# A helical minibinder against ribosomal protein bL9

The starting design was a 68-residue minibinder with three helices, modeled against large ribosomal subunit protein bL9. All structures and binding effects described here were computed rather than measured.

Target sequence: MNVILLDKIANLGSLGDQVSVKSGYARNFLFPQGKAVPATKSNVDLFEQRRAEYEAKLADQLAAAQARAEKVNALDAVTIASKAGDEGKLFGSIGTRDIADAVTAAGVEVKKSEVLMPHGTLREVGEFDIELHLHADVFANITLKVVPAE

Starting design: GFYLDAREIIRRVLEEAKPEDDLTDLMSEITDRVKDAGIMAILSKEDWDELFNLAQYYVNKYLKKRDQ

Here is the predicted structure of the unmutated complex.
């Protein structure tokens, strides 16, 4: 199906591009997140009338993400205490929600969906570099210290 | 858990990807397999957003490497 992009999407297109996509991708991802609309004549005309509004919205979203990234990158190491055995193995695991909550508690609001864990959850004590994907073009990093709890 | 199972599905889709598969082909296949696997009976909006962000990250990384 043909859609008009309302945001930049890597490997797909930029704001205002008309692109052909699989219907499942559009229905499950693009439309619910406001990333595109169907490329009907009515929607094309409406988009062109509001192009400057969409451009300003995306610029504001980018600026806000860059400001959050600066705050995240300036954080000291973020610490999570978790129950561990004698060998430093955690009884449970640390996932994206745990990390998002810890960063938010440290002073920068971060959502679970913004935390990247390409190697899976953490199951041992140590220091880990955690990447955050705050915006399509904005990334930030934290140092996460996982320490044993009593 | 959801995150570990989703990573496995994404990895398999990318291993089976054909040279002509584009972003929407790969993302659609990942979504279909997650739904078919019944990994979660009902996914929250936050879980769906996390799935799409994770899948988009890996698919884009794969496409970038493939197309170099």
């Amino acid at each position: 199906m043909n859609v008009i992009l309302l945001d930049k999407i890597a490997n797909l297109g930029s704001l205002g591009d008309q692109v052909s996509v699989k219907s499942g991708y559009a229905r499950n991802f693009l439309f619910p997140q406001g990333k595109a609309v169907p490329a009907t004549k009515s929607n094309v005309d409406l988009f062109e009338q509001r192009r400057a509004e969409y451009e300003a919205k995306l610029a504001d979203q980018l600026a806000a993400a860059q400001a959050r990234a600066e705050k995240v990158n300036a954080l000291d190491a973020v610490t999570i205490a978790s129950k561990a055995g004698d060998e430093g193995k955690l009884f449970g695991s640390i996932g994206t929600r745990d990390i998002a909550d810890a960063v938010t508690a440290a002073g920068v609001e971060v959502k679970k969906s913004e935390v990247l864990m390409p190697h899976g959850t953490l199951r041992e004590v140590g220091e880990f570099d955690i990447e955050l994907h705050l915006h399509a073009d904005v990334f930030a990093n934290i140092t996460l210290k996982v320490v044993p709890a009593e | 858990g959801f995150y570990l199972d989703a990573r496995e599905i994404i990895r398999r889709v990318l291993e089976e990807a054909k040279p002509e598969d584009d972003l929407t082909d790969l993302m659609s296949e990942i979504t279909d397999r997650v739904k078919d696997a019944g990994i979660m009976a009902i996914l929250s909006k936050e879980d769906w957003d996390e799935l799409f962000n994770l899948a988009q990250y890996y698919v884009n990384k794969y496409l970038k490497k493939r197309d170099q």

Helix 1 of the binder met target Thr96 and the loop from Met117 to Gly120. Helix 2 lay along target Lys22, Tyr25 and Asn28. Helix 3 spanned both regions, reaching target Lys112 and Pro118 as well as Phe29 and Asn11.

## Helices 1 and 2 at the interface

In round 1, L4H improved predicted binding and became the running best. Leu4, in helix 1 of the binder, had only grazed target Arg123, and histidine made no lasting contact. The contacts did not explain the gain.

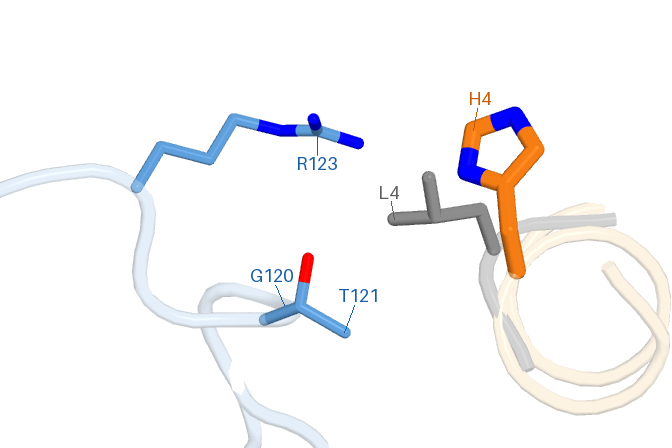
L4H near target Gly120, Thr121 and Arg123, with the old side chain gray, the new one orange and target residues blue. Dashes in these pictures mark polar contacts in a single prediction; the description keeps to bonds found in a majority of the models.

After R7L+T31G in round 2, the binder was predicted to bind tighter, and both substitutions were kept. In helix 1, Arg7 had hydrogen-bonded to the backbone of target Pro118 and rested against His119 and Gly120; leucine only skimmed that loop. In helix 2, glycine gave up most of Thr31's contact with target Asn28, while binder Phe52 gained contact with target Lys35. Smaller side chains may have let the helices settle differently, but neither substitution was tested alone.

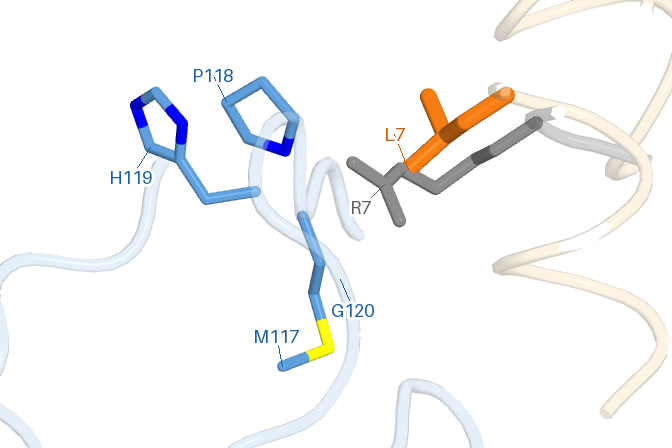
R7L beside the target loop from Met117 to Gly120.

The modeled complex in round 3 suggested that G31V+F52H loosened binding relative to the running best. Valine added contact with target Asn28 and Phe29. In helix 3, histidine hydrogen-bonded to target Gln33 but lost Phe52's contacts with target Tyr25 and Lys35, and binder Gln56 lost its bond to Tyr25. The smaller, more polar ring may have suited this aromatic patch less well.

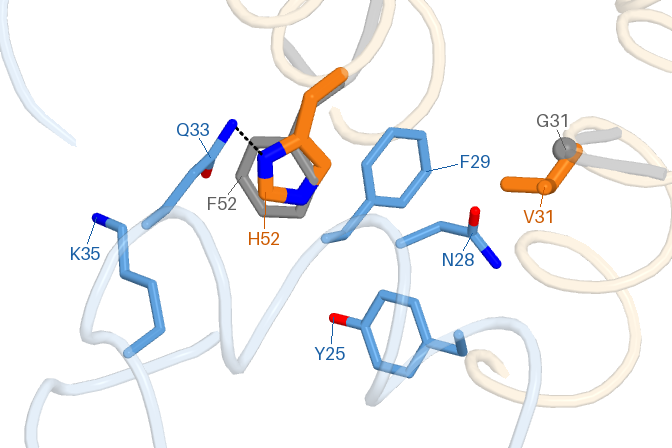
G31V+F52H among target Tyr25, Asn28, Phe29, Gln33 and Lys35.

In round 4, T24G+M27I greatly weakened predicted binding. In helix 2, Thr24 had nestled among target Val21, Lys22 and Tyr25 and bonded to the Lys22 backbone, while binder Met27 covered target Tyr25 and Phe29. The variant could not be placed reliably, so its contacts were unknown. Removing one side chain and branching the other could each have spoiled the fit.

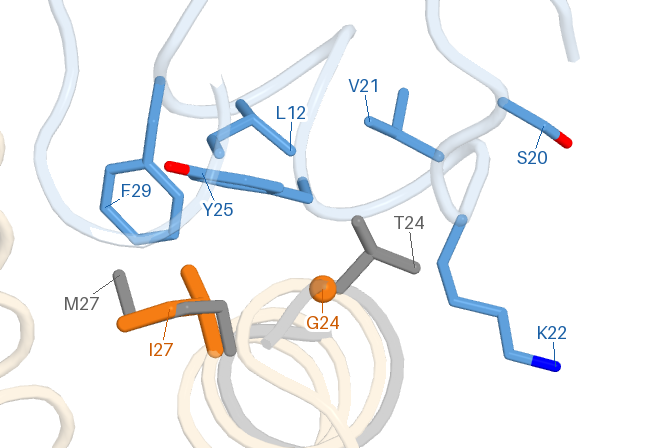
T24G+M27I with target Val21, Lys22, Tyr25 and Phe29.

After D25E in round 5, the binder was expected to bind as before, and Asp25 stayed. Either acid at this helix 2 position formed a salt bridge with target Lys22, suggesting that the flexible lysine accommodated both lengths.

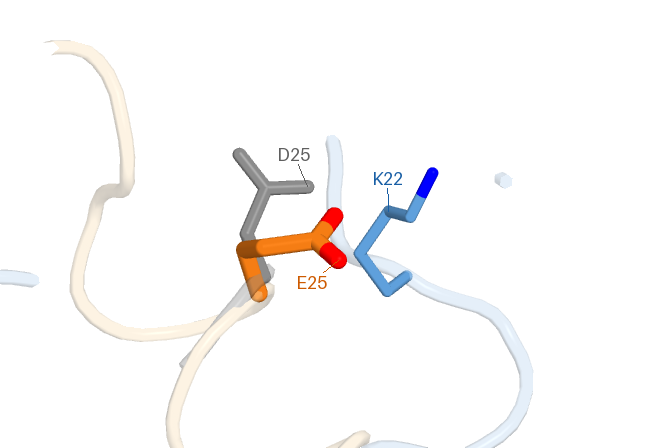
D25E opposite target Lys22.

## The faces of helices 2 and 3

In round 6, the modeled complex suggested that D49A+Y58M tightened binding, and this helix 3 pair was carried forward. Alanine gave up Asp49's hydrogen bond to target Gln33, while methionine took over Tyr58's contact with target Pro118. Binder Tyr57 also came against that proline, and binder Arg11 bonded to its backbone. A closer fit there, or the removal of a charge from the interface, may have helped.

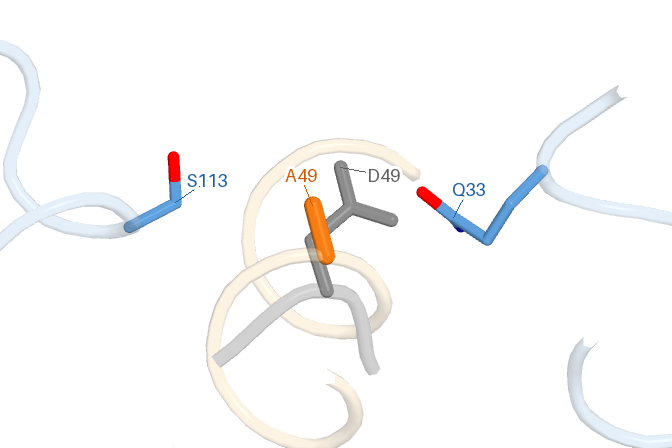
D49A near target Gln33 and Ser113.

In round 7, T24N had no clear effect on predicted binding and was not adopted. Asparagine preserved threonine's contacts with target Val21, Lys22 and Tyr25, including the backbone hydrogen bond. Either small polar side chain could apparently serve at this helix 2 site.

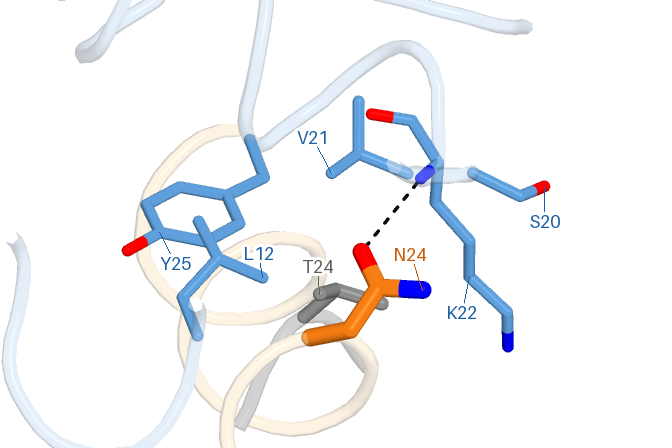
T24N beside target Val21, Lys22 and Tyr25.

After Q56L+N60Y in round 8, the binder was predicted to bind far more loosely. In helix 3, Gln56 had hydrogen-bonded to target Tyr25, and Asn60 to target Asn11. No dependable arrangement of the new complex emerged. Leucine's inability to form such a bond, or tyrosine's bulk, may have been responsible.

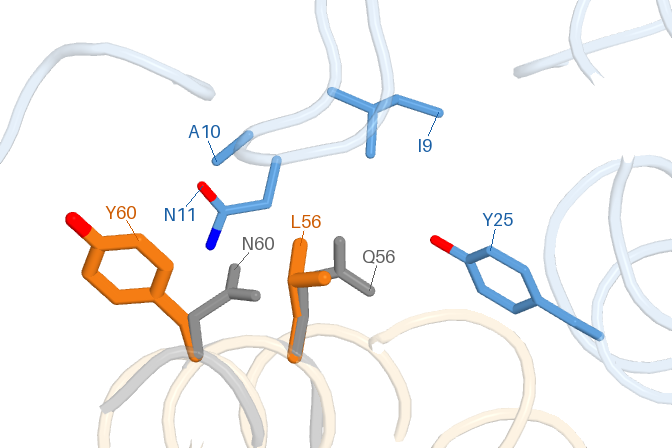
Q56L+N60Y laid onto the earlier design's pose, near target Ile9, Ala10, Asn11 and Tyr25.

The modeled complex in round 9 suggested that S28E+N53Q left binding about the same, so the running best stood. In helix 2, glutamate lost Ser28's contact with target Tyr25 but kept the bond to the Gly24 backbone and added one to that of Ser23. In helix 3, glutamine exchanged Asn53's bond to the backbone of target Ser113 for one to His133. These trades may have balanced out.

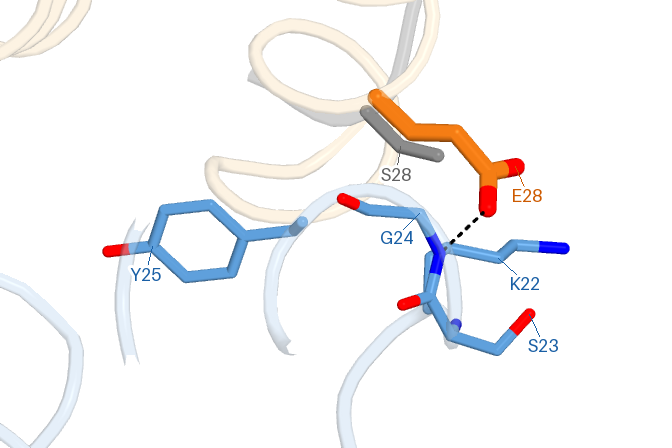
S28E along target Lys22, Ser23, Gly24 and Tyr25.

In round 10, S28M+D47W weakened predicted binding. Methionine touched the same target residues as Ser28 but lacked its bond to Gly24. In helix 3, tryptophan removed Asp47's salt bridge with target Lys112 and found no stable partner. Either polar loss could have accounted for the decline.

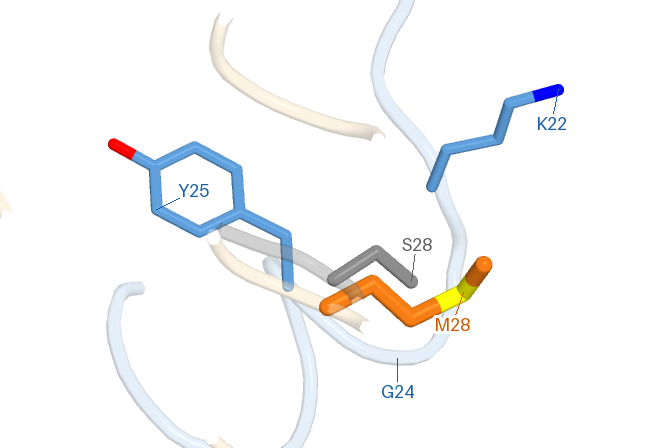
S28M with target Lys22, Gly24 and Tyr25.

After S28T+F52I in round 11, the binder was expected to bind much more loosely. Threonine only brushed the target residues that serine had engaged, although isoleucine still met target Phe29 and also reached Gln33. Binder Thr24 and Gln56 lost their hydrogen bonds to the target. Both new side chains branched close to the backbone, which may have shifted how the helices sat.

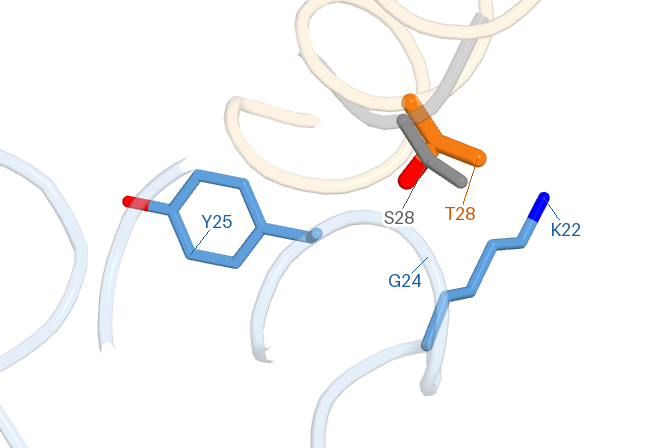
S28T beside target Lys22, Gly24 and Tyr25.

## The target's Pro118 loop and Tyr25 region

In round 12, the modeled complex suggested that H4L+W48G tightened binding, and the variant became the running best. The restored Leu4 touched target Gly120, where histidine had lacked a partner. In helix 3, glycine surrendered Trp48's contact with target Phe29, but binder Ile30 and Met40 now met that ring, and the backbone of binder Ala49 bonded to target Gln33. Removing the large indole may have made room for them, though its contribution was not isolated.

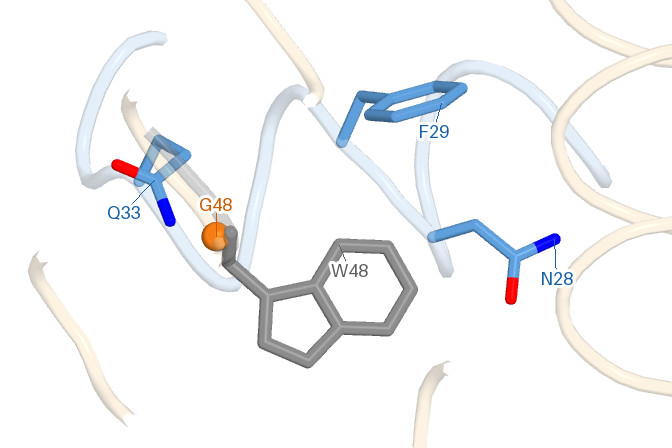
W48G near target Asn28, Phe29 and Gln33.

In round 13, L7Y+K35N weakened predicted binding. In helix 1, tyrosine kept leucine's contact with target Pro118 and added His119, but binder Leu4 and Leu54 lost their hold on that loop. Binder position 35, in helix 2, only grazed target Asn28 with either side chain. The larger ring at position 7 may have displaced its neighbors.

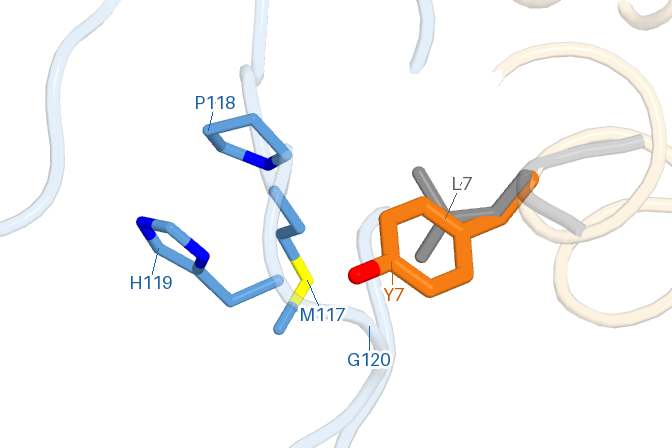
L7Y beside target Met117, Pro118, His119 and Gly120.

After L23W in round 14, the binder was predicted to bind far more loosely. Leu23, in helix 2, had touched target Asn11, and tryptophan spread further onto Ile9, Leu12 and Tyr25. However, neighboring binder Thr24 lost its close fit against target Val21, Lys22 and Tyr25. The added bulk appeared to cost more valuable contacts than it supplied.

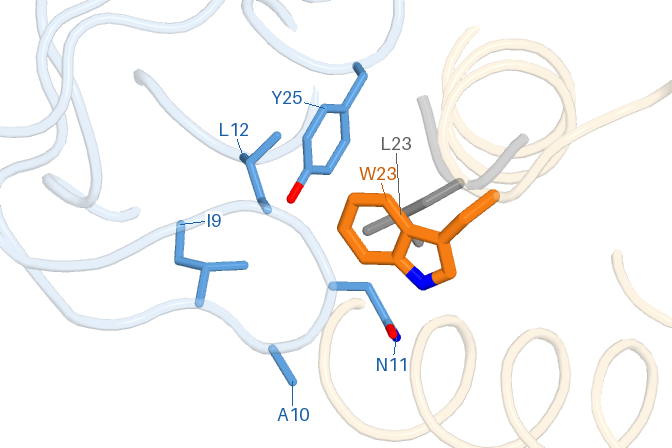
L23W among target Ile9, Asn11, Leu12 and Tyr25.

The modeled complex in round 15 suggested that S28Y+D47E loosened binding greatly. Tyrosine lost Ser28's bond to target Gly24 and its contact with Tyr25, and binder Thr24 lost its bond to the target backbone. Glutamate, despite keeping Asp47's charge, no longer formed the salt bridge with target Lys112. Side-chain size may have mattered at either site.

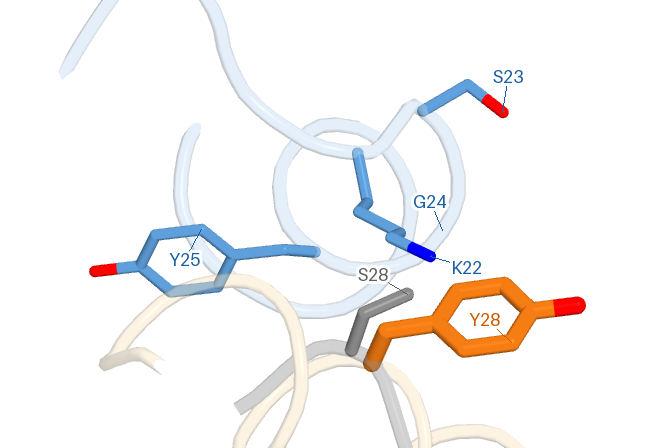
S28Y along target Lys22, Ser23, Gly24 and Tyr25.

In round 16, G31L+N60G sharply weakened predicted binding. Leucine reached target Tyr25, Asn28 and Phe29, where glycine had made little contact, but binder Ser28 came away from target Gly24 and Tyr25. Glycine at position 60 removed the hydrogen bond to target Asn11. As in round 3, enlarging position 31 may have crowded helix 2, although again it was not the only change.

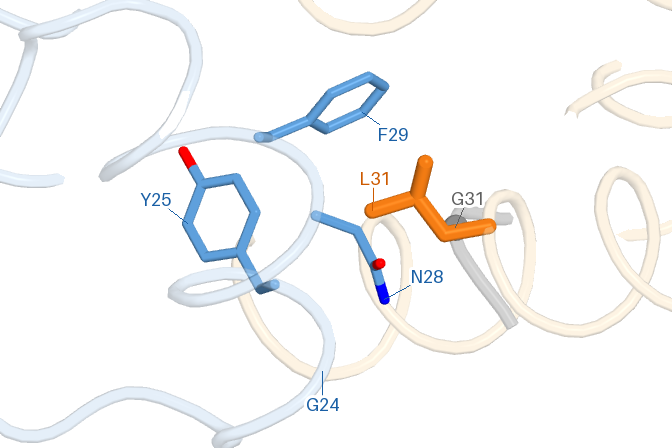
G31L facing target Gly24, Tyr25, Asn28 and Phe29.

After Y3M+L54F in round 17, the binder was expected to bind much more loosely. In helix 1, Tyr3 had lain against target Thr96 and Met117 and bonded to the Met117 backbone; methionine kept none of this. In helix 3, phenylalanine added target Met117 to Leu54's contact with Pro118, yet binder Leu4 and Leu7 lost their loop contacts. Loss of the tyrosine, crowding by phenylalanine, or both may have unseated helix 1.

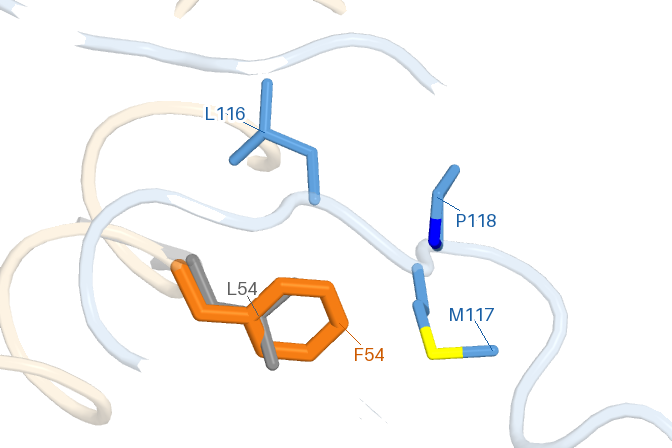
L54F beside target Leu116, Met117 and Pro118.

In round 18, the modeled complex suggested that D32E left binding essentially unchanged, and Asp32 stayed. Both acids hydrogen-bonded from helix 2 to target Asn28. Glutamate also touched target Gly24, with no evident benefit.

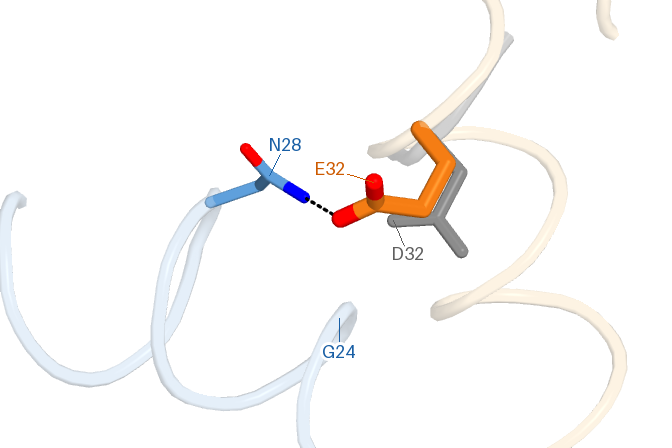
D32E near target Gly24 and Asn28.

## The whole interface

The best design overall came from round 12 and was predicted to bind far better than the start. It carried R7L+T31G+W48G+D49A+Y58M, with position 4 back at its original leucine.

Final design: GFYLDALEIIRRVLEEAKPEDDLTDLMSEIGDRVKDAGIMAILSKEDGAELFNLAQYMVNKYLKKRDQ

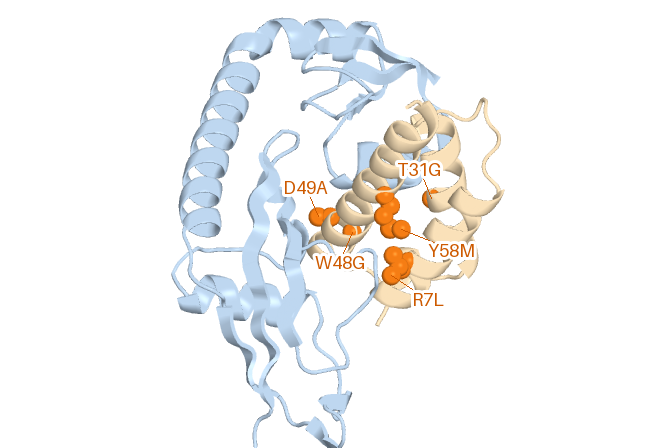
The final complex, with the target pale blue, the binder pale orange and side chains that differ from the start as orange spheres.

Along helix 2, the predictions favored compact polar residues against the target backbone: threonine or asparagine at binder position 24, and serine at 28. Glutamate was tolerated at 28 in a pair that preserved the bond to target Gly24, whereas pairs with methionine, threonine or tyrosine there fared worse. Either acid served at 25 and 32. Around target Tyr25 and Phe29, the favored design used hydrophobic Met27, Ile30, Met40, Leu51 and Phe52, with glycine at 31 and 48 and alanine at 49.

At the target's Pro118 loop, the predictions favored binder Tyr3, supported by leucines at 4, 7 and 54, Tyr57 and Met58. Helix 3 also supplied Asp47 and Glu50 for target Lys112, and the amides Gln56 and Asn60 for target Tyr25 and Asn11. Many of these preferences rested on paired substitutions or on modeled contacts alone. The predictions generally disfavored removing these polar partners or adding bulky residues at binder positions 7, 23 and 31, where new contacts came with the loss of established ones.